Student: The target is a SigE family RNA polymerase sigma factor from Actinomycetes, possibly just one domain: MHATQRQEYVDFVTAATPKLRRTAYLLTGGDAHRADDVVQQTLTRLYVQWGRARAADDIGAYVHRMLVNAFRQERRARWFGVRLLDRPPEPEPGGAPPTDAVVDTVAVRAALAAVPPGQRVVLVLRFYADLSVEQTAEVLGCSAGNVKSQTARGLAALRRQLPLADPTEVTR

The starting design is a 76-residue minibinder: LTKLLARIMLDALDEAFGGLGVDFSVDSDDDEEAYESFRRALSAKANDPDLSADVRRQIARRGARMLRRLEAIMEQ

In silico complex, binder last:
């Protein structure tokens, strides 16, 4: 990669990483370690494909597709070789206290984590990444009808995670 | 459900614009109340004079999409 292209890549990644990290965090059901692995995979592949990514009509969609593919690959590898993915990296340096992002999203994280992963991906892309049904279908490589169906199922699953304000066990 | 979705979408806005500090609180699980609170919070930021015109325009554009998504869900 030419030095000018490398700097453009670095500038793009620096700006995009916070959102990518948050998106991956939600995709993994609130597992920050897995989210960092997914982001690292995405950025590595983006580096290799930077020429094509820069030429894409919609670089945002291109990068989201790479992120989802990295998540899917991480999930498959986790299924086959759990010990290989569990705790391979050493603890990161920097003993800064955990920050508020985790606390602020505990309810969101818990609700999304309980949604089946295929539906969770659709919800995260539609509502966090702000993609339309059509954009989500393009990213996932499926029909718009499938995106709508998976959205509806995901929303139903989220509704089941919400507390029911019905104290039927306590008769009044 | 509307309250949870609004929170997800506000988290995305905060990330995109470096922490907008949108005040979104809803005491009720009522979808209509959560929607109105979310709409008001978005409108306040889209008209916030401390933000640049470009940022306000982007918030208005994204906010309109977010509200339409909530409306469609609430009509189901």
């Amino acid at each position: 990669m030419h030095a000018t292209q490398r700097q453009e890549y670095v500038d793009f990644v620096t700006a995009a990483t916070p959102k990518l990290r948050r998106t991956a965090y939600l995709l993994t059901g609130g597992d920050a370690h897995r989210a960092d692995d997914v982001v690292q995979q995405t950025l590595t592949r983006l580096y290799v494909q930077w020429g094509r990514a820069r030429a894409a009509d919609d670089i945002g969609a291109y990068v989201h597709r790479m992120l989802v593919n990295a998540f899917r690959q991480e999930r498959r590898a986790r299924w086959f070789g759990v010990r290989l993915l569990d705790r391979p990296p050493e603890p990161e340096p920097g003993g800064a206290p955990p920050t508020d992002a985790v606390v602020d999203t505990v309810a969101v994280r818990a609700a999304l984590a309980a949604v089946p992963p295929g539906q969770r991906v659709v919800l995260v892309l539609r509502f966090y990444a702000d993609l339309s049904v059509e954009q989500t279908a393009e990213v996932l490589g499926c029909s718009a009808g499938n995106v709508k169906s998976q959205t509806a199922r995901g929303l139903a699953a989220l509704r089941r995670q919400l507390p029911l304000a019905d104290p039927t066990e306590v008769t009044r | 459900l509307t309250k949870l979705l609004a929170r997800i979408m506000l988290d995305a806005l905060d990330e995109a614009f470096g922490g907008l500090g949108v005040d979104f609180s809803v005491d009720s699980d009522d979808d209509e109340e959560a929607y109105e609170s979310f709409r008001r919070a978005l409108s306040a930021k889209a008209n916030d004079p401390d933000l640049s015109a470009d940022v306000r325009r982007q918030i208005a554009r994204r906010g309109a999409r977010m509200l339409r998504r909530l409306e469609a869900i609430m009509e189901q």

How does it sit?

Tutor: All structures and binding effects here are computed, not measured. The binder's first helix and the Leu1 preceding it lie against target Val108, Phe127, Tyr128, Leu155 and Leu158, with acidic side chains near target Lys19 and Arg22. Its third helix brings three arginines to target Asp130 and Ile73 to target Phe127 and Leu155.

Student: The first trial pairs Glu15Ile with Arg69Val. Glu15 touches target Pro18 and Lys19, while Arg69 pairs with target Asp130 and hydrogen-bonds to the nearby backbone. Which way does binding move?

Tutor: Downward, in the prediction, with no reliable pose. Valine cannot make those polar bonds, but either mutation could be responsible.

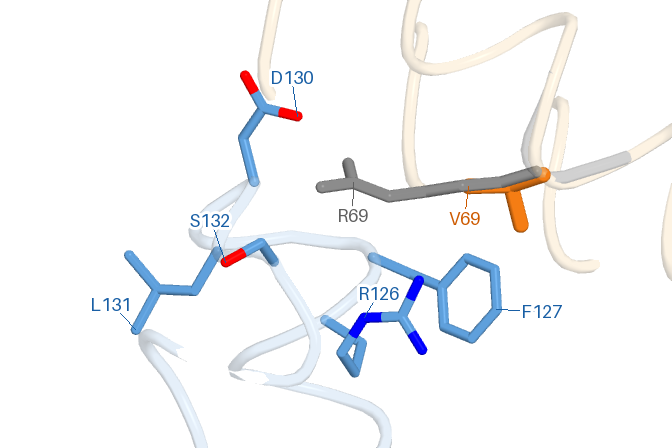
Arg69Val, overlaid on the earlier pose near target Arg126, Phe127 and Asp130, with the old side chain gray, the new orange and target residues blue. These views use one predicted model apiece and draw its polar contacts as dashes; the text counts only contacts that most of the models share.

Student: Do Asn47Arg and Arg69Lys make it bind better? Asn47, in the second helix, has no steady target contact.

Tutor: Yes, predicted binding goes up, making this the current lead. Arg47 also stays clear. Lys69 keeps the salt bridge to target Asp130, the bond to Arg126's backbone and the packing on Phe127. Its slimmer tip may fit better, though the contacts don't explain the gain.

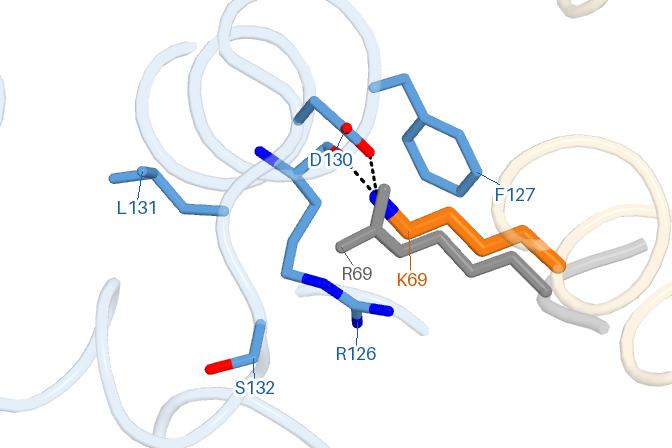
Arg69Lys beside target Arg126, Phe127 and Asp130.

Student: How do Asp27Tyr and Arg65Phe affect recognition? Asp27 is a loop residue off the interface, and Arg65 pairs with target Asp130.

Tutor: Predicted recognition suffers greatly, and the binder's placement becomes uncertain. Phenylalanine cannot form that salt bridge, a plausible cause, though this trial cannot separate the mutations.

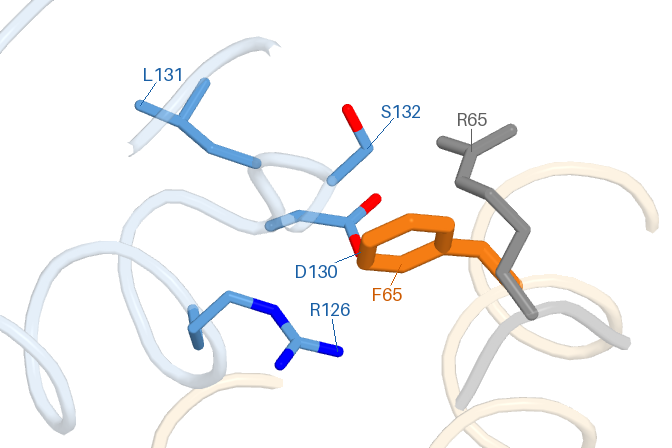
Arg65Phe, overlaid on the earlier pose near target Arg126 and Asp130.

Student: Which direction for Lys69Tyr, replacing the lysine that reaches target Asp130 and Arg126's backbone?

Tutor: Sharply downward in the model, with no dependable pose. A bulky, neutral ring probably cannot serve a site lined with a carboxylate and backbone oxygens.

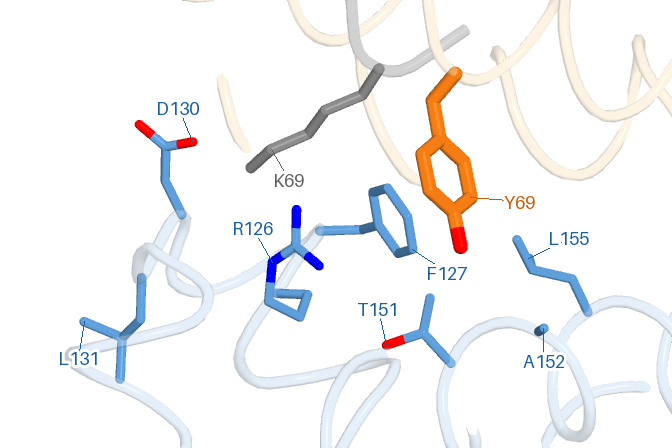
Lys69Tyr near target Arg126, Phe127, Asp130 and Leu155.

Student: Do Leu5Ala and Arg7Lys help? Leu5 rests on target Phe127 and Leu155, and Arg7 now pairs with target Asp104.

Tutor: No, it is predicted to bind worse, and the pose shifts. Ala5 only grazes target Leu155, while Lys7 meets target Val103 and forms no salt bridge. Lost packing and lost charge pairing may both contribute.

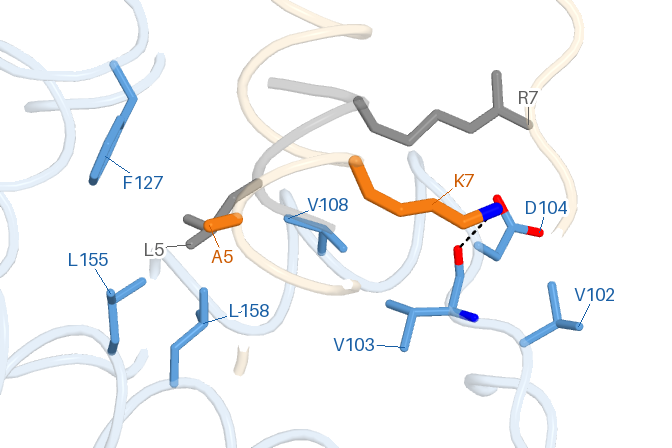
Leu5Ala and Arg7Lys near target Val103, Asp104, Phe127 and Leu155.

Student: What does Asp27Tyr alone, out in its loop, do to recognition?

Tutor: Predicted recognition looks essentially the same, so the current lead stays. Tyr27 makes no steady contact either. That points to Arg65Phe as the damaging half of the earlier pair.

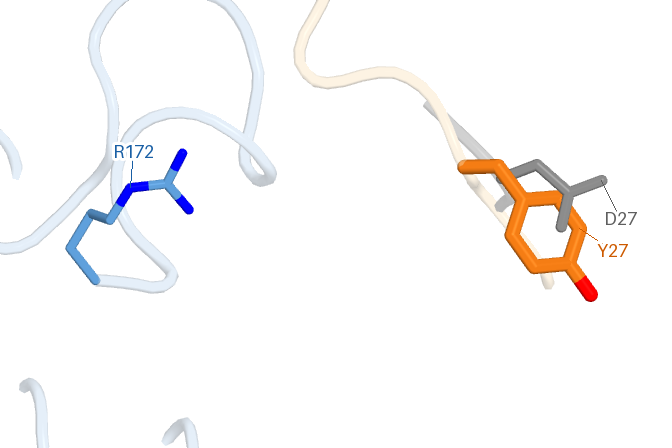
Asp27Tyr with target Arg172.

Student: Ala12 packs on target Tyr128, and Glu15 on target Pro18. Where do Ala12Gly and Glu15Thr take binding?

Tutor: Strongly upward, by prediction, and this becomes the current lead. Gly12 hardly touches target Tyr128, but Thr15 hydrogen-bonds to it and packs on target Lys19. Binder Arg62 also gains a bond to Tyr128's backbone. Smaller side chains may let the helix settle more favorably, though neither mutation can be credited alone.

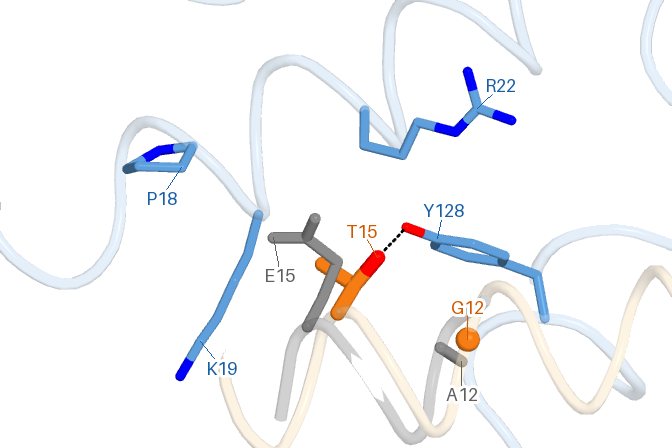
Ala12Gly and Glu15Thr beside target Pro18, Lys19, Arg22 and Tyr128.

Student: Is binding better with Arg62His and Lys69Arg? Both old residues bond to target Asp130 and the neighboring backbone.

Tutor: No, modelled binding is far worse. The binder shifts: Arg69 pairs with target Asp104 instead, His62 brushes target Ala101 and Asp104, and binder Leu5, Ile8 and Met9 all leave target Phe127. Arginine occupied position 69 in the starting pose, so I suspect the shorter, mostly neutral histidine, without proof.

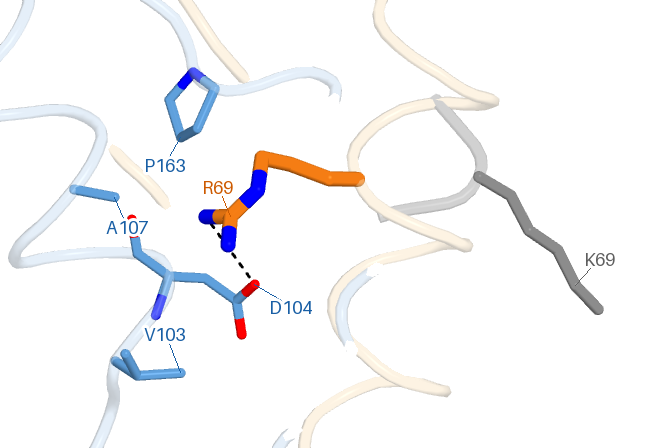
Lys69Arg near target Val103, Asp104 and Ala107, with the old binder overlaid on the new pose.

Student: How does recognition respond to Arg47Asn, reverting a residue with no steady target contact?

Tutor: It is predicted to be essentially unchanged, and Arg47 stays. Asn47 makes no steady contact either, which suggests that Arg69Lys supplied the earlier gain.

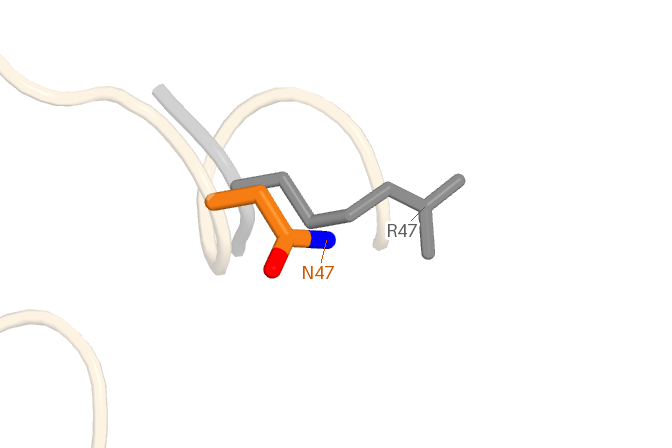
Arg47Asn, with no target residue close enough to draw.

Student: Lys69 now bonds to the backbone of both target Arg126 and Leu131, besides pairing with Asp130. Which way does Lys69Tyr go in this background?

Tutor: Steeply downward again in the prediction, without a trustworthy pose. The gains around the first helix apparently cannot compensate for losing this charged anchor.

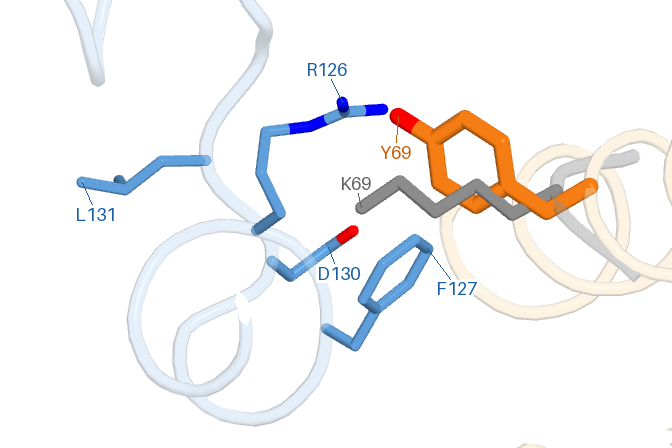
Lys69Tyr near target Arg126, Phe127, Asp130 and Leu131.

Student: Do Arg7Glu and Arg62Leu improve binding? The arginines pair with target Asp104 and Asp130, respectively.

Tutor: No, predicted binding is worse. Glu7 touches target Val103, and Leu62 scarcely reaches target Asp130. Both salt bridges go, along with the bond to target Tyr128's backbone, so either mutation could be costly.

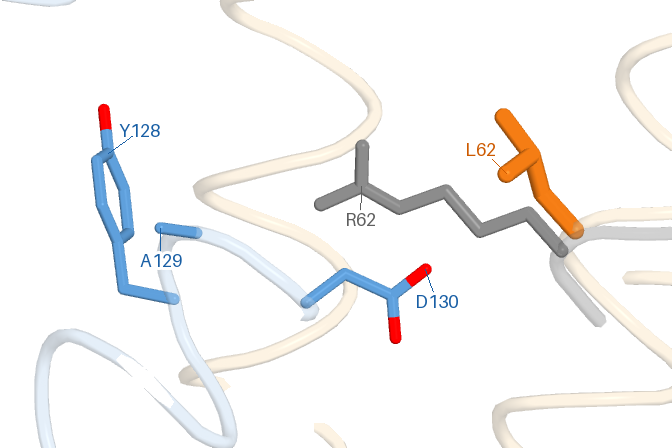
Arg62Leu beside target Tyr128, Ala129 and Asp130.

Student: What about recognition with Thr15Val and Lys69Arg? Thr15 hydrogen-bonds to target Tyr128, and Lys69 sits at target Asp130.

Tutor: It suffers in the model. Arg69 keeps lysine's bonds, while Val15 packs on target Lys19 and Arg22 but has no hydroxyl to offer Tyr128. That loss may matter, as may the apparent preference for lysine at 69.

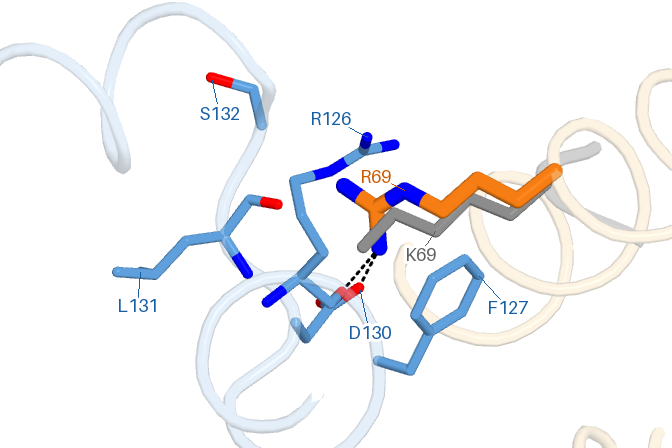
Lys69Arg beside target Arg126, Phe127, Asp130 and Leu131.

Student: Asp11 forms a salt bridge with target Arg22 and touches target Val103 and Tyr128. Which direction for Asp11Ala?

Tutor: Upward, as computed, giving the new current lead. Ala11 keeps only the packing on target Tyr128. Perhaps shedding water from a carboxylate beside nonpolar groups costs more than the salt bridge repays. Alanine also favors a helix.

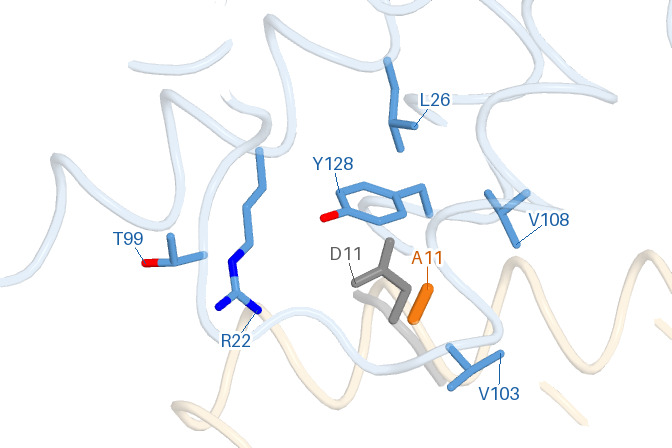
Asp11Ala near target Arg22, Val103 and Tyr128.

Student: Leu1 lies against target Leu158 and Arg159. Does Leu1Asp bind better?

Tutor: No, it is predicted to bind far worse, with no convincing pose. Aspartate might seem a partner for target Arg159, but this spot probably needs nonpolar contact with Leu158 and the arginine's hydrocarbon stem.

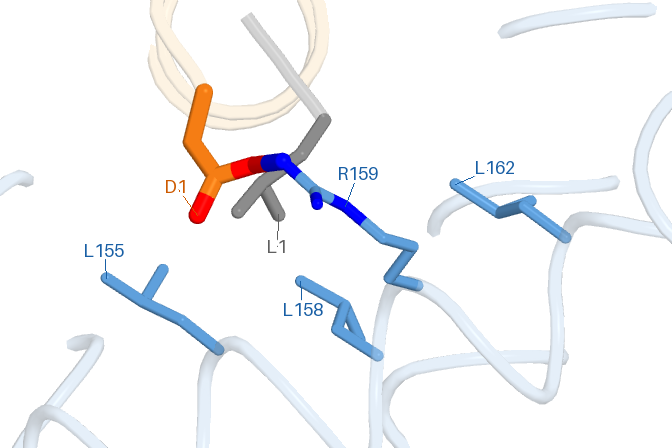
Leu1Asp near target Leu155, Leu158, Arg159 and Leu162.

Student: And how does Ile8Lys affect recognition? Ile8 sits among target Val108, Leu112, Phe127 and Tyr128.

Tutor: Predicted recognition suffers badly, and no clear placement emerges. Lysine would likely bury an unpaired charge in that hydrophobic pocket.

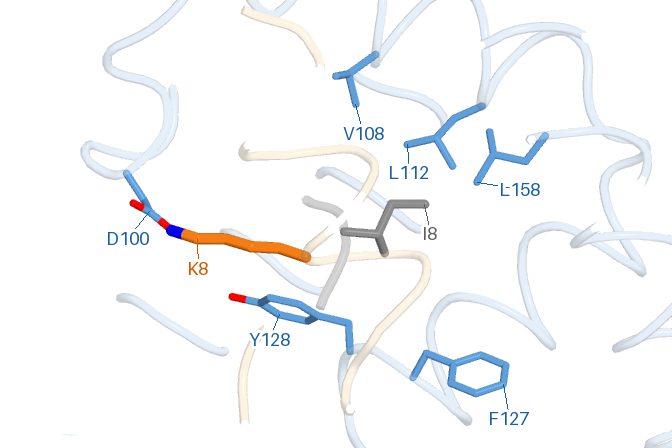
Ile8Lys among target Val108, Leu112, Phe127 and Tyr128.

Student: Which design is best overall?

Tutor: The one carrying Asp11Ala, Ala12Gly, Glu15Thr, Asn47Arg and Arg69Lys. It has a confidently modelled interface and is predicted to bind far better than the start.

Its sequence is: LTKLLARIMLAGLDTAFGGLGVDFSVDSDDDEEAYESFRRALSAKARDPDLSADVRRQIARRGARMLRKLEAIMEQ

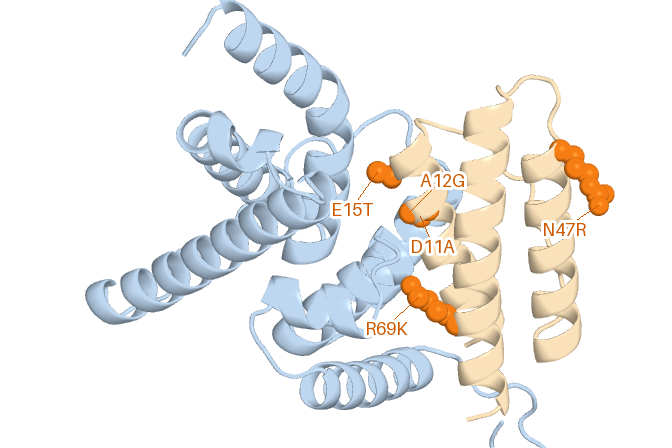
The whole final complex, target pale blue and binder pale orange, with side chains that differ from the start as orange spheres.

Student: So what does this target want from a binder?

Tutor: The predictions favor nonpolar side chains at binder positions 1, 4, 5, 8, 9 and 73, covering the target surface around Val108, Phe127, Leu155 and Leu158. Leu1 and Ile8 have the clearest support, while Leu4, Met9 and Ile73 are supported by contacts alone.

They also favor long, positive side chains around target Asp130: Arg62, Arg65 and especially Lys69, with Arg7 facing target Asp104. Near target Tyr128, they prefer small residues: Ala11, and Gly12 together with a hydrogen-bonding Thr15. Positions 27 and 47 appear tolerant.

They argue against putting charges on the hydrophobic patch, swapping the basic cluster for aromatic or nonpolar residues, and assuming that every salt bridge is worth keeping.